# Substitutions in a minibinder against ribonuclease VapC

The starting design is a 76-residue minibinder that lays its fourth helix against a largely helical surface of ribonuclease VapC from Alphaproteobacteria. Its second and third helices and nearby loops extend the interface.

Target sequence: MTLFVDASAIVAMIAREPEAWHFSRRMDWETDRLTSAVALWEAVRAVVRVRGVDLAEARTLVADFVRDAQLRVVPIASEEADLALDAHQRFERGMHPAALNMGDCFSYACTRRHDAIILFKGQDFAQTDLKDAMLE

Starting binder: DPIEKALRLIRAGDEGFKDRVRELLRREYPGYSDEEIEEMVRGLSENPNSDDSVAVRVFLRIIYRHFFEPAERAAR

Here is the predicted structure of the unmutated complex.
Amino acid sequence: MTLFVDASAIVAMIAREPEAWHFSRRMDWETDRLTSAVALWEAVRAVVRVRGVDLAEARTLVADFVRDAQLRVVPIASEEADLALDAHQRFERGMHPAALNMGDCFSYACTRRHDAIILFKGQDFAQTDLKDAMLE
Amino acid sequence: DPIEKALRLIRAGDEGFKDRVRELLRREYPGYSDEEIEEMVRGLSENPNSDDSVAVRVFLRIIYRHFFEPAERAAR
């Protein structure tokens, strides 16, 4: 299957959170591993906060991970923007239990665009129609 | 390539070195069971065809940074 790796999973593996080993093993099941520029941008900023490192070091840590995990960075164009806006409308707070922020909407869009399953930490995508890689 | 260097050293290492790796992994992953730590070490030691393994590559970078990178930086 095709696997989209969200920023939350990237950060979990870089910060060595309890899920890190299990996420990395799950990634080994899939040979087509994607992420996006938006997810990488979010991951770098989160690594600064979680690891207490400067931006330059956080960029190096994320770049090393992309290389180690052999992630392909997929493009974001108008098609992805349309899908992200659809996700924003569908998963608004008050209309649906999933309340996706902008970055989540683009992870959603890329996952749908490539007919992928999603690897993530937390509850962001649990209430969506995306397939959770840890349950698949 | 630091990943390939670390892999070669693990494959050549004895049980004494593997014990040092186990201690490092327990410190870096404090919520993991002894069985999970052993599975990590086994995967690193016994998997000659897993150069594409994310799990192996992530662990090798941790091992390399801990045991070898500080000495190489000081030497260069």
């Amino acid at each position: 299957m095709t696997l989209f790796v969200d920023a939350s999973a990237i950060v979990a593996m870089i910060a060595r959170e309890p899920e890190a080993w299990h996420f990395s093993r799950r990634m080994d099941w899939e040979t087509d591993r994607l992420t996006s520029a938006v997810a990488l941008w979010e991951a770098v900023r989160a690594v600064v906060r979680v690891r207490g490192v400067d931006l330059a070091e956080a960029r190096t840590l994320v770049a090393d991970f992309v290389r180690d995990a052999q992630l392909r960075v997929v493009p974001i164009a108008s098609e992805e923007a349309d899908l992200a806006l659809d996700a924003h409308q569908r998963f608004e707070r008050g209309m649906h239990p999933a309340a996706l922020n902008m970055g989540d909407c683009f992870s959603y869009a890329c996952t749908r665009r490539h007919d992928a399953i999603i690897l993530f930490k937390g509850q962001d995508f649990a209430q969506t129609d995306l397939k959770d890689a840890m349950l698949e | 390539d630091p990943i390939e260097k670390a892999l070669r050293l693990i494959r050549a290492g004895d049980e004494g070195f593997k014990d040092r790796v186990r201690e490092l992994l327990r410190r870096e992953y404090p919520g993991y069971s002894d069985e999970e730590i052993e599975e990590m070490v086994r995967g690193l030691s016994e998997n000659p065809n897993s150069d594409d393994s994310v799990a192996v590559r992530v662990f090798l970078r941790i091992i390399y940074r801990h045991f070898f990178e500080p000495a190489e930086r000081a030497a260069r």

Binder Tyr32, Met40, Ala55 and Phe59 gather around target Trp21. Binder Arg61 and Arg65 face an acidic patch formed by target Asp64 and Asp68, while binder Glu28 pairs with target Arg16.

All structures here are computed models, and the binding outcomes are predicted from them rather than measured. Each candidate makes substitutions in the reference, the best binder up to that point.

## 1. Phe59 to Leu

Changing Phe59 to Leu gives a large predicted gain. Both side chains rest against target Trp21 from helix 4, and binder Ala55 now also reaches target Arg25. The smaller leucine may let the helix settle more comfortably. This candidate becomes the reference.

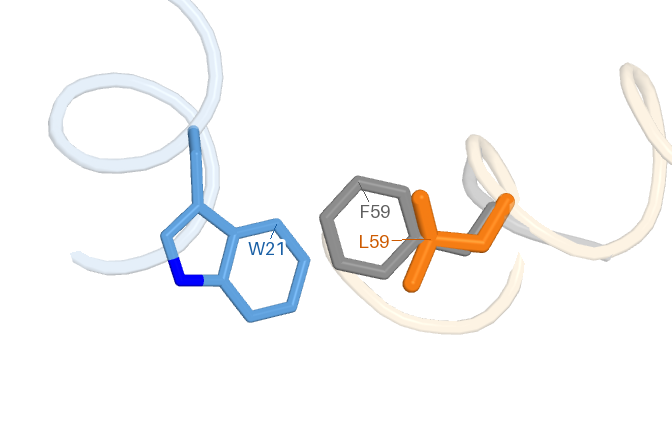
Phe59 to Leu beside target Trp21, with the old side chain gray, the new one orange and the target blue. Dashes in these pictures mark polar contacts in a single prediction; the text follows the consensus of the predictions, so the two can differ.

## 2. Tyr32 to Phe

With Tyr32 changed to Phe, predicted binding is much weaker. This loop tyrosine hydrogen-bonds to the backbone of target Glu17, Pro18, Ala20 and Trp21. Phenylalanine keeps the ring packing but loses those bonds, suggesting that the hydroxyl anchors the loop. The bond from binder Glu36 to target His22 also disappears.

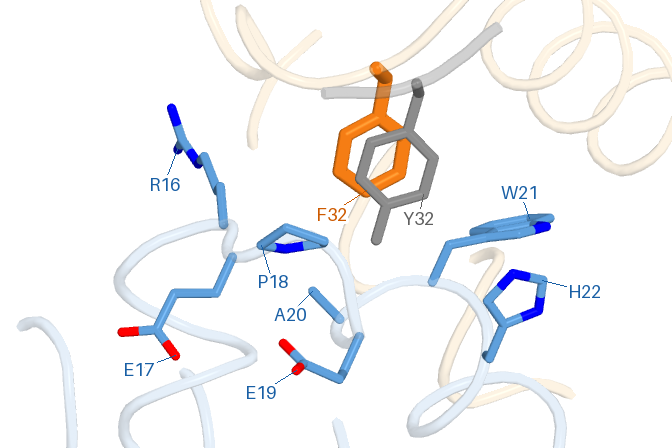
Tyr32 to Phe beside the target stretch from Arg16 to His22.

## 3. Ala55 to Tyr

Substituting Ala55 to Tyr decreases predicted affinity. Either residue, on helix 4, lies against target Trp21, Ser24 and Arg25, and binder Val54 adds contact with target Ser24. The contacts do not explain the loss, though the ring may be too bulky here.

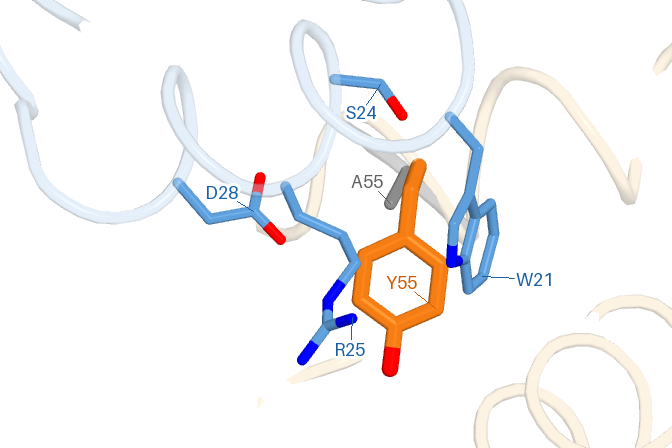
Ala55 to Tyr with target Trp21, Ser24, Arg25 and Asp28.

## 4. Arg61 to Ala

Arg61 to Ala produces a large predicted loss. From helix 4, arginine forms salt bridges with target Asp64 and Asp68, whereas alanine only grazes Asp68. Those bridges appear to outweigh any repulsion from nearby target Arg67.

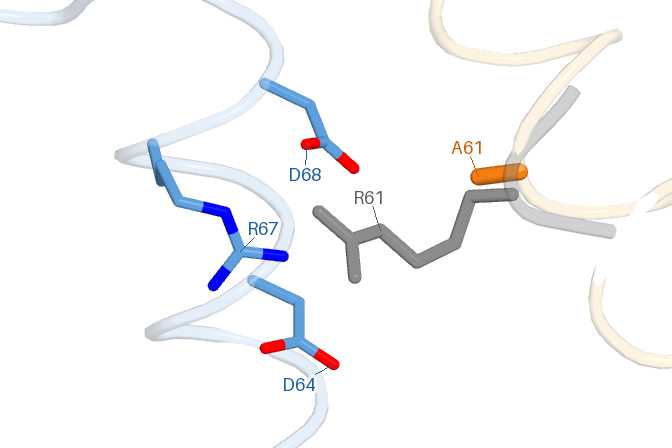
Arg61 to Ala with target Asp64, Arg67 and Asp68.

## 5. Tyr29 to Phe

The modelled interaction gets weaker on changing Tyr29 to Phe. This loop position still leans on target Arg16, but binder Tyr32 loses its hydrogen bond to the target Glu17 backbone. The Tyr29 hydroxyl may help indirectly, by positioning the loop.

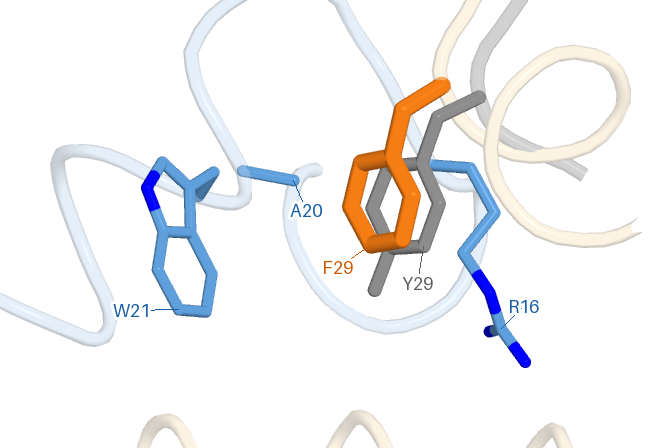
Tyr29 to Phe with target Arg16, Ala20 and Trp21.

## 6. Arg61 to Tyr

The Arg61 to Tyr candidate is predicted to bind far more weakly. Tyrosine gives up the salt bridges and merely brushes target Asp68, while binder Tyr29 and Tyr32 also lose contacts. Binder Arg57 gains a salt bridge to target Asp68, which apparently cannot make up for the charge removed at position 61.

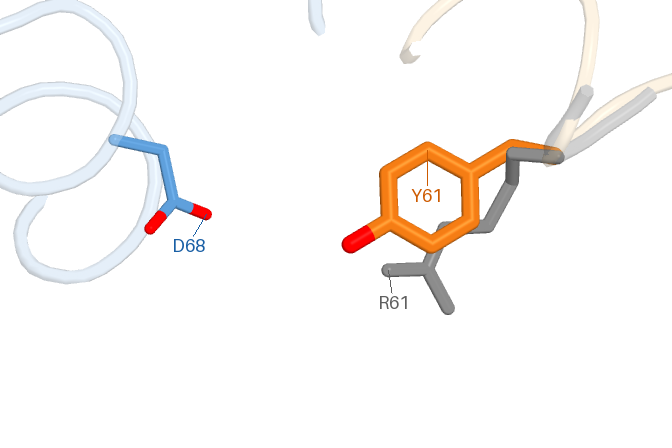
Arg61 to Tyr near target Asp68, with the old binder laid onto the new pose.

## 7. Tyr32 to Ile, Ala55 to His and Arg61 to Asn

Combining Tyr32 to Ile, Ala55 to His and Arg61 to Asn sharply decreases predicted affinity. The binder cannot be placed reliably, so its new contacts are unknown. Removing the hydrogen-bonding hydroxyl, adding bulk beside target Trp21 and neutralizing position 61 could each contribute.

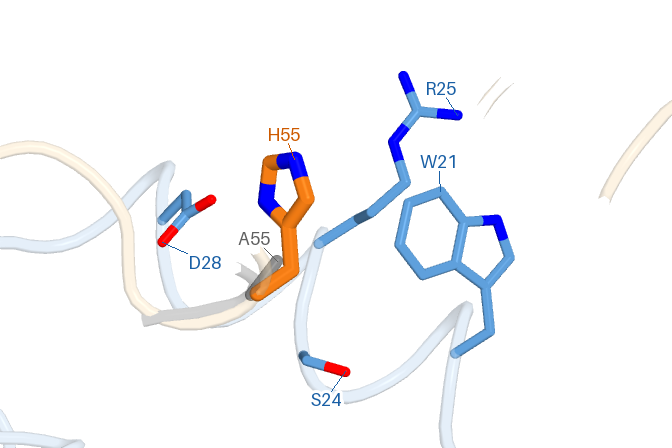
Ala55 to His with target Trp21, Ser24, Arg25 and Asp28.

## 8. Asp52 to Gln

Asp52 to Gln leaves predicted binding essentially unchanged, and the reference stays. The loop aspartate only skims target Asp28, and glutamine finds no lasting partner, consistent with a peripheral position. Binder Val54 loses contact with target Arg33 at no evident cost.

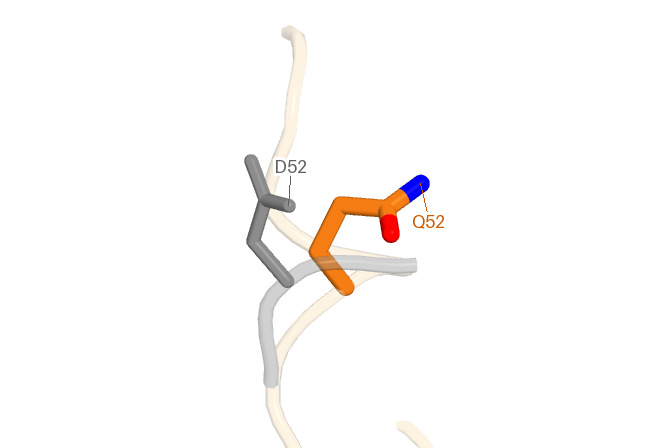
Asp52 to Gln, with no target residue near enough to be drawn.

## 9. Glu28 to Asp, Leu59 to Gln and Arg65 to Pro

Together, Glu28 to Asp, Leu59 to Gln and Arg65 to Pro make the modelled interaction much weaker. Binder Asp28 keeps the salt bridge to target Arg16, and Gln59 stays against target Trp21 while adding a hydrogen bond to target Ser24. Pro65 forfeits the bridge to target Asp64 and may distort helix 4. Binder Tyr32 and Glu36 also lose hydrogen bonds. No single substitution can be assigned the loss.

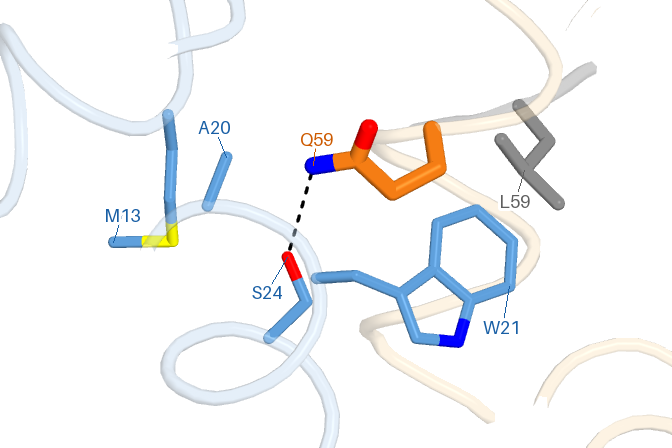
Leu59 to Gln with target Met13, Ala20, Trp21 and Ser24.

## 10. Asp52 to Arg

A predicted loss follows from Asp52 to Arg. The faint contact with target Asp28 gives way to equally faint ones with target Arg33 and Gln70. Since neutral glutamine is tolerated, positive charge near Arg33 may be the difficulty, although such marginal contacts are thin evidence.

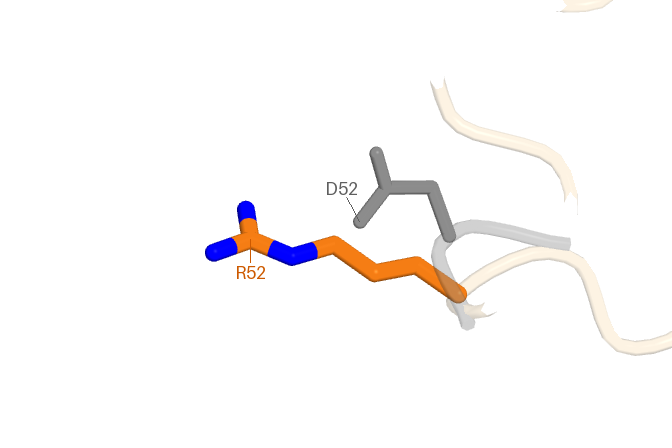
Asp52 to Arg, with no target residue within drawing range.

## 11. Val58 to Ile

Predicted affinity increases with Val58 to Ile. Both residues meet target Phe65 from helix 4, and the extra carbon of isoleucine probably fills this hydrophobic space better. Binder Arg57 also gains a hydrogen bond to target Gln70. The new reference carries Ile58 and Leu59.

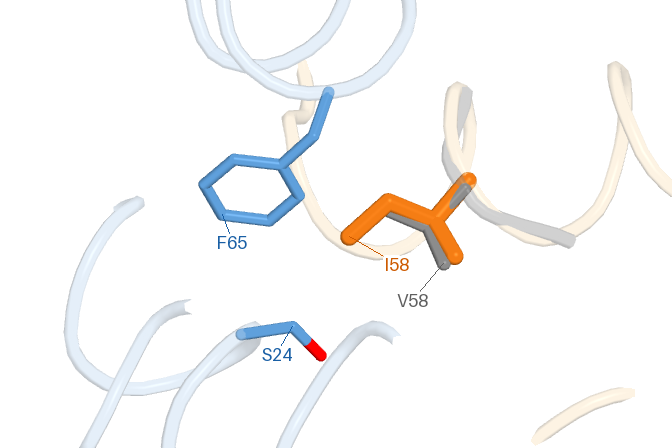
Val58 to Ile with target Ser24 and Phe65.

## 12. Tyr32 to Trp, Asp52 to His and Val54 to His

With Tyr32 to Trp, Asp52 to His and Val54 to His, predicted binding is far weaker. Trp32 touches target Trp21 but makes none of tyrosine's backbone bonds, and position 52 remains unengaged. His54 gives up valine's packing against target Met27 and adds hydrogen bonds to target Arg33, Gln70 and the Asp68 backbone. Candidate 2 makes the missing tyrosine a plausible cause, but the effects are not separated.

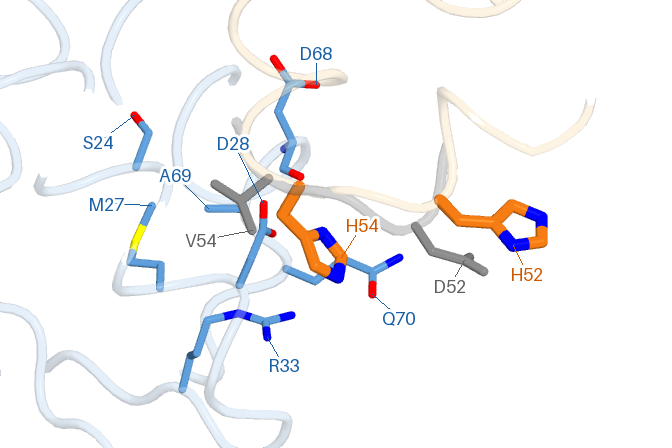
Val54 to His and Asp52 to His, with target residues including Met27, Asp28, Arg33 and Gln70.

## 13. Leu59 to Lys

Leu59 to Lys weakens the modelled interaction. Lysine scarcely reaches target Trp21, binder Ala55 loses contact with that ring, and binder Tyr32 and Glu36 shed hydrogen bonding. Although Glu36 now meets Trp21, a charged side chain seems a poor replacement for leucine's nonpolar surface.

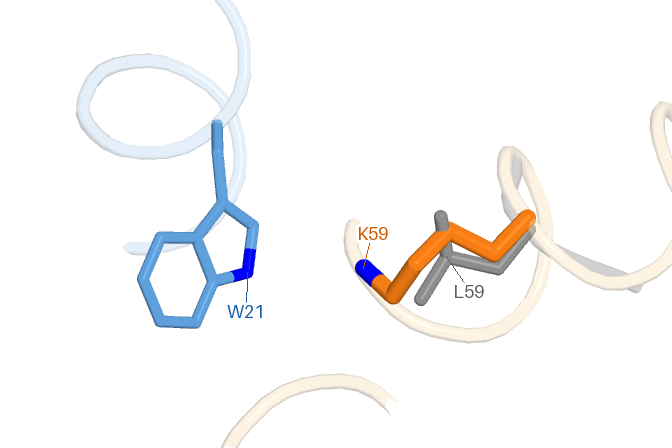
Leu59 to Lys beside target Trp21.

## 14. Arg61 to Glu

Predicted affinity decreases steeply with Arg61 to Glu. The salt bridges to target Asp64 and Asp68 vanish, and glutamate holds no stable contact, probably because these acids repel it. Alongside the alanine and tyrosine results, this points to a need for positive charge here.

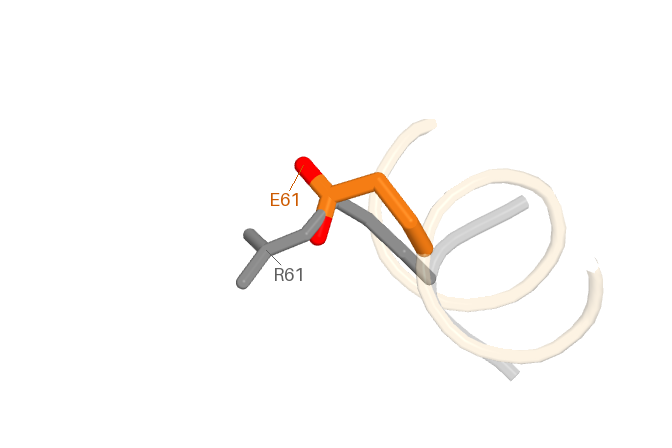
Arg61 to Glu, with the old binder laid onto the new pose and no target residue close enough to show.

## 15. Glu36 to His

Changing Glu36 to His brings a large predicted loss. The helix 3 glutamate hydrogen-bonds to target His22, which the new histidine hardly touches. Binder Tyr32 and Arg57 also lose bonds to the backbone of target Glu17 and Asp68, respectively, so the carboxylate may help steady the wider interface.

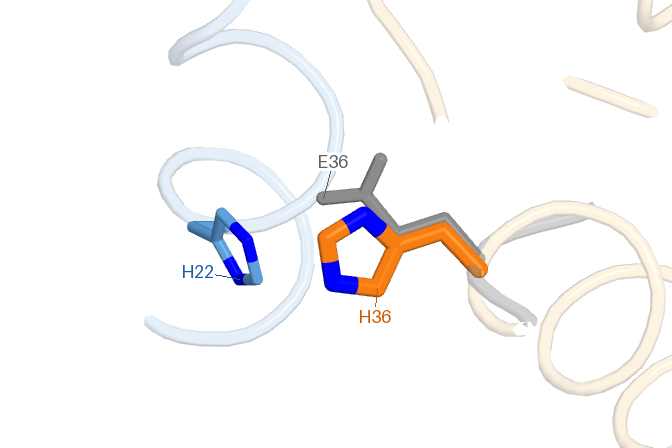
Glu36 to His beside target His22.

## 16. Ser50 to Pro, Asp51 to Leu and Ile62 to Leu

The candidate with Ser50 to Pro, Asp51 to Leu and Ile62 to Leu is predicted to bind more tightly and becomes the reference. Loop positions 50 and 51 have no persistent target contact before or after. Leu62, like isoleucine, sits against target Arg16, with which binder Glu28 gains a backbone hydrogen bond, while binder Arg57 lets go of target Gln70. A stiffer loop or a better fit at Arg16 could account for the gain, but no substitution is tested alone.

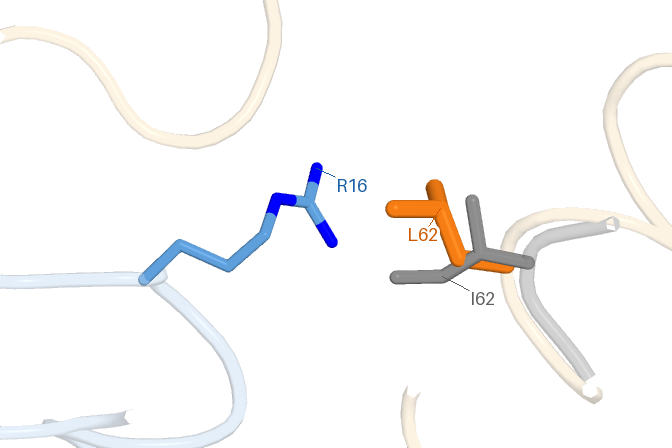
Ile62 to Leu beside target Arg16.

## The resulting design

Candidate 16 is the best overall, with much stronger predicted binding than the start and a confidently modelled interface. It carries Ser50 to Pro, Asp51 to Leu, Val58 to Ile, Phe59 to Leu and Ile62 to Leu.

Final binder: DPIEKALRLIRAGDEGFKDRVRELLRREYPGYSDEEIEEMVRGLSENPNPLDSVAVRILLRLIYRHFFEPAERAAR

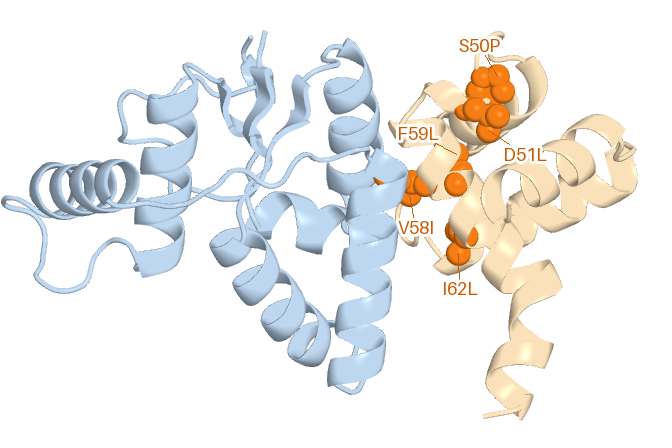
The final complex, with the target pale blue, the binder pale orange and side chains that differ from the start as orange spheres.

## What the target wants from a binder

The predictions favor a binder held by polar anchors: Tyr32 bonding to the target backbone from Glu17 to Trp21, Glu36 bonding to target His22, and Arg61 bridging target Asp64 and Asp68. Between them, they favor nonpolar side chains of suitable size, with Ala55 and Leu59 against target Trp21 and Ile58 against target Phe65. Binder Pro50, Leu51 and Leu62 are supported only as a set. Binder Glu28, Val54 and Arg65 also line the interface, but their individual worth is untested.

The models argue against replacing any anchor, even with a close relative such as phenylalanine for tyrosine. They also disfavor a bulky ring at binder position 55, phenylalanine or lysine at 59, removal of the Tyr29 hydroxyl, and arginine at 52.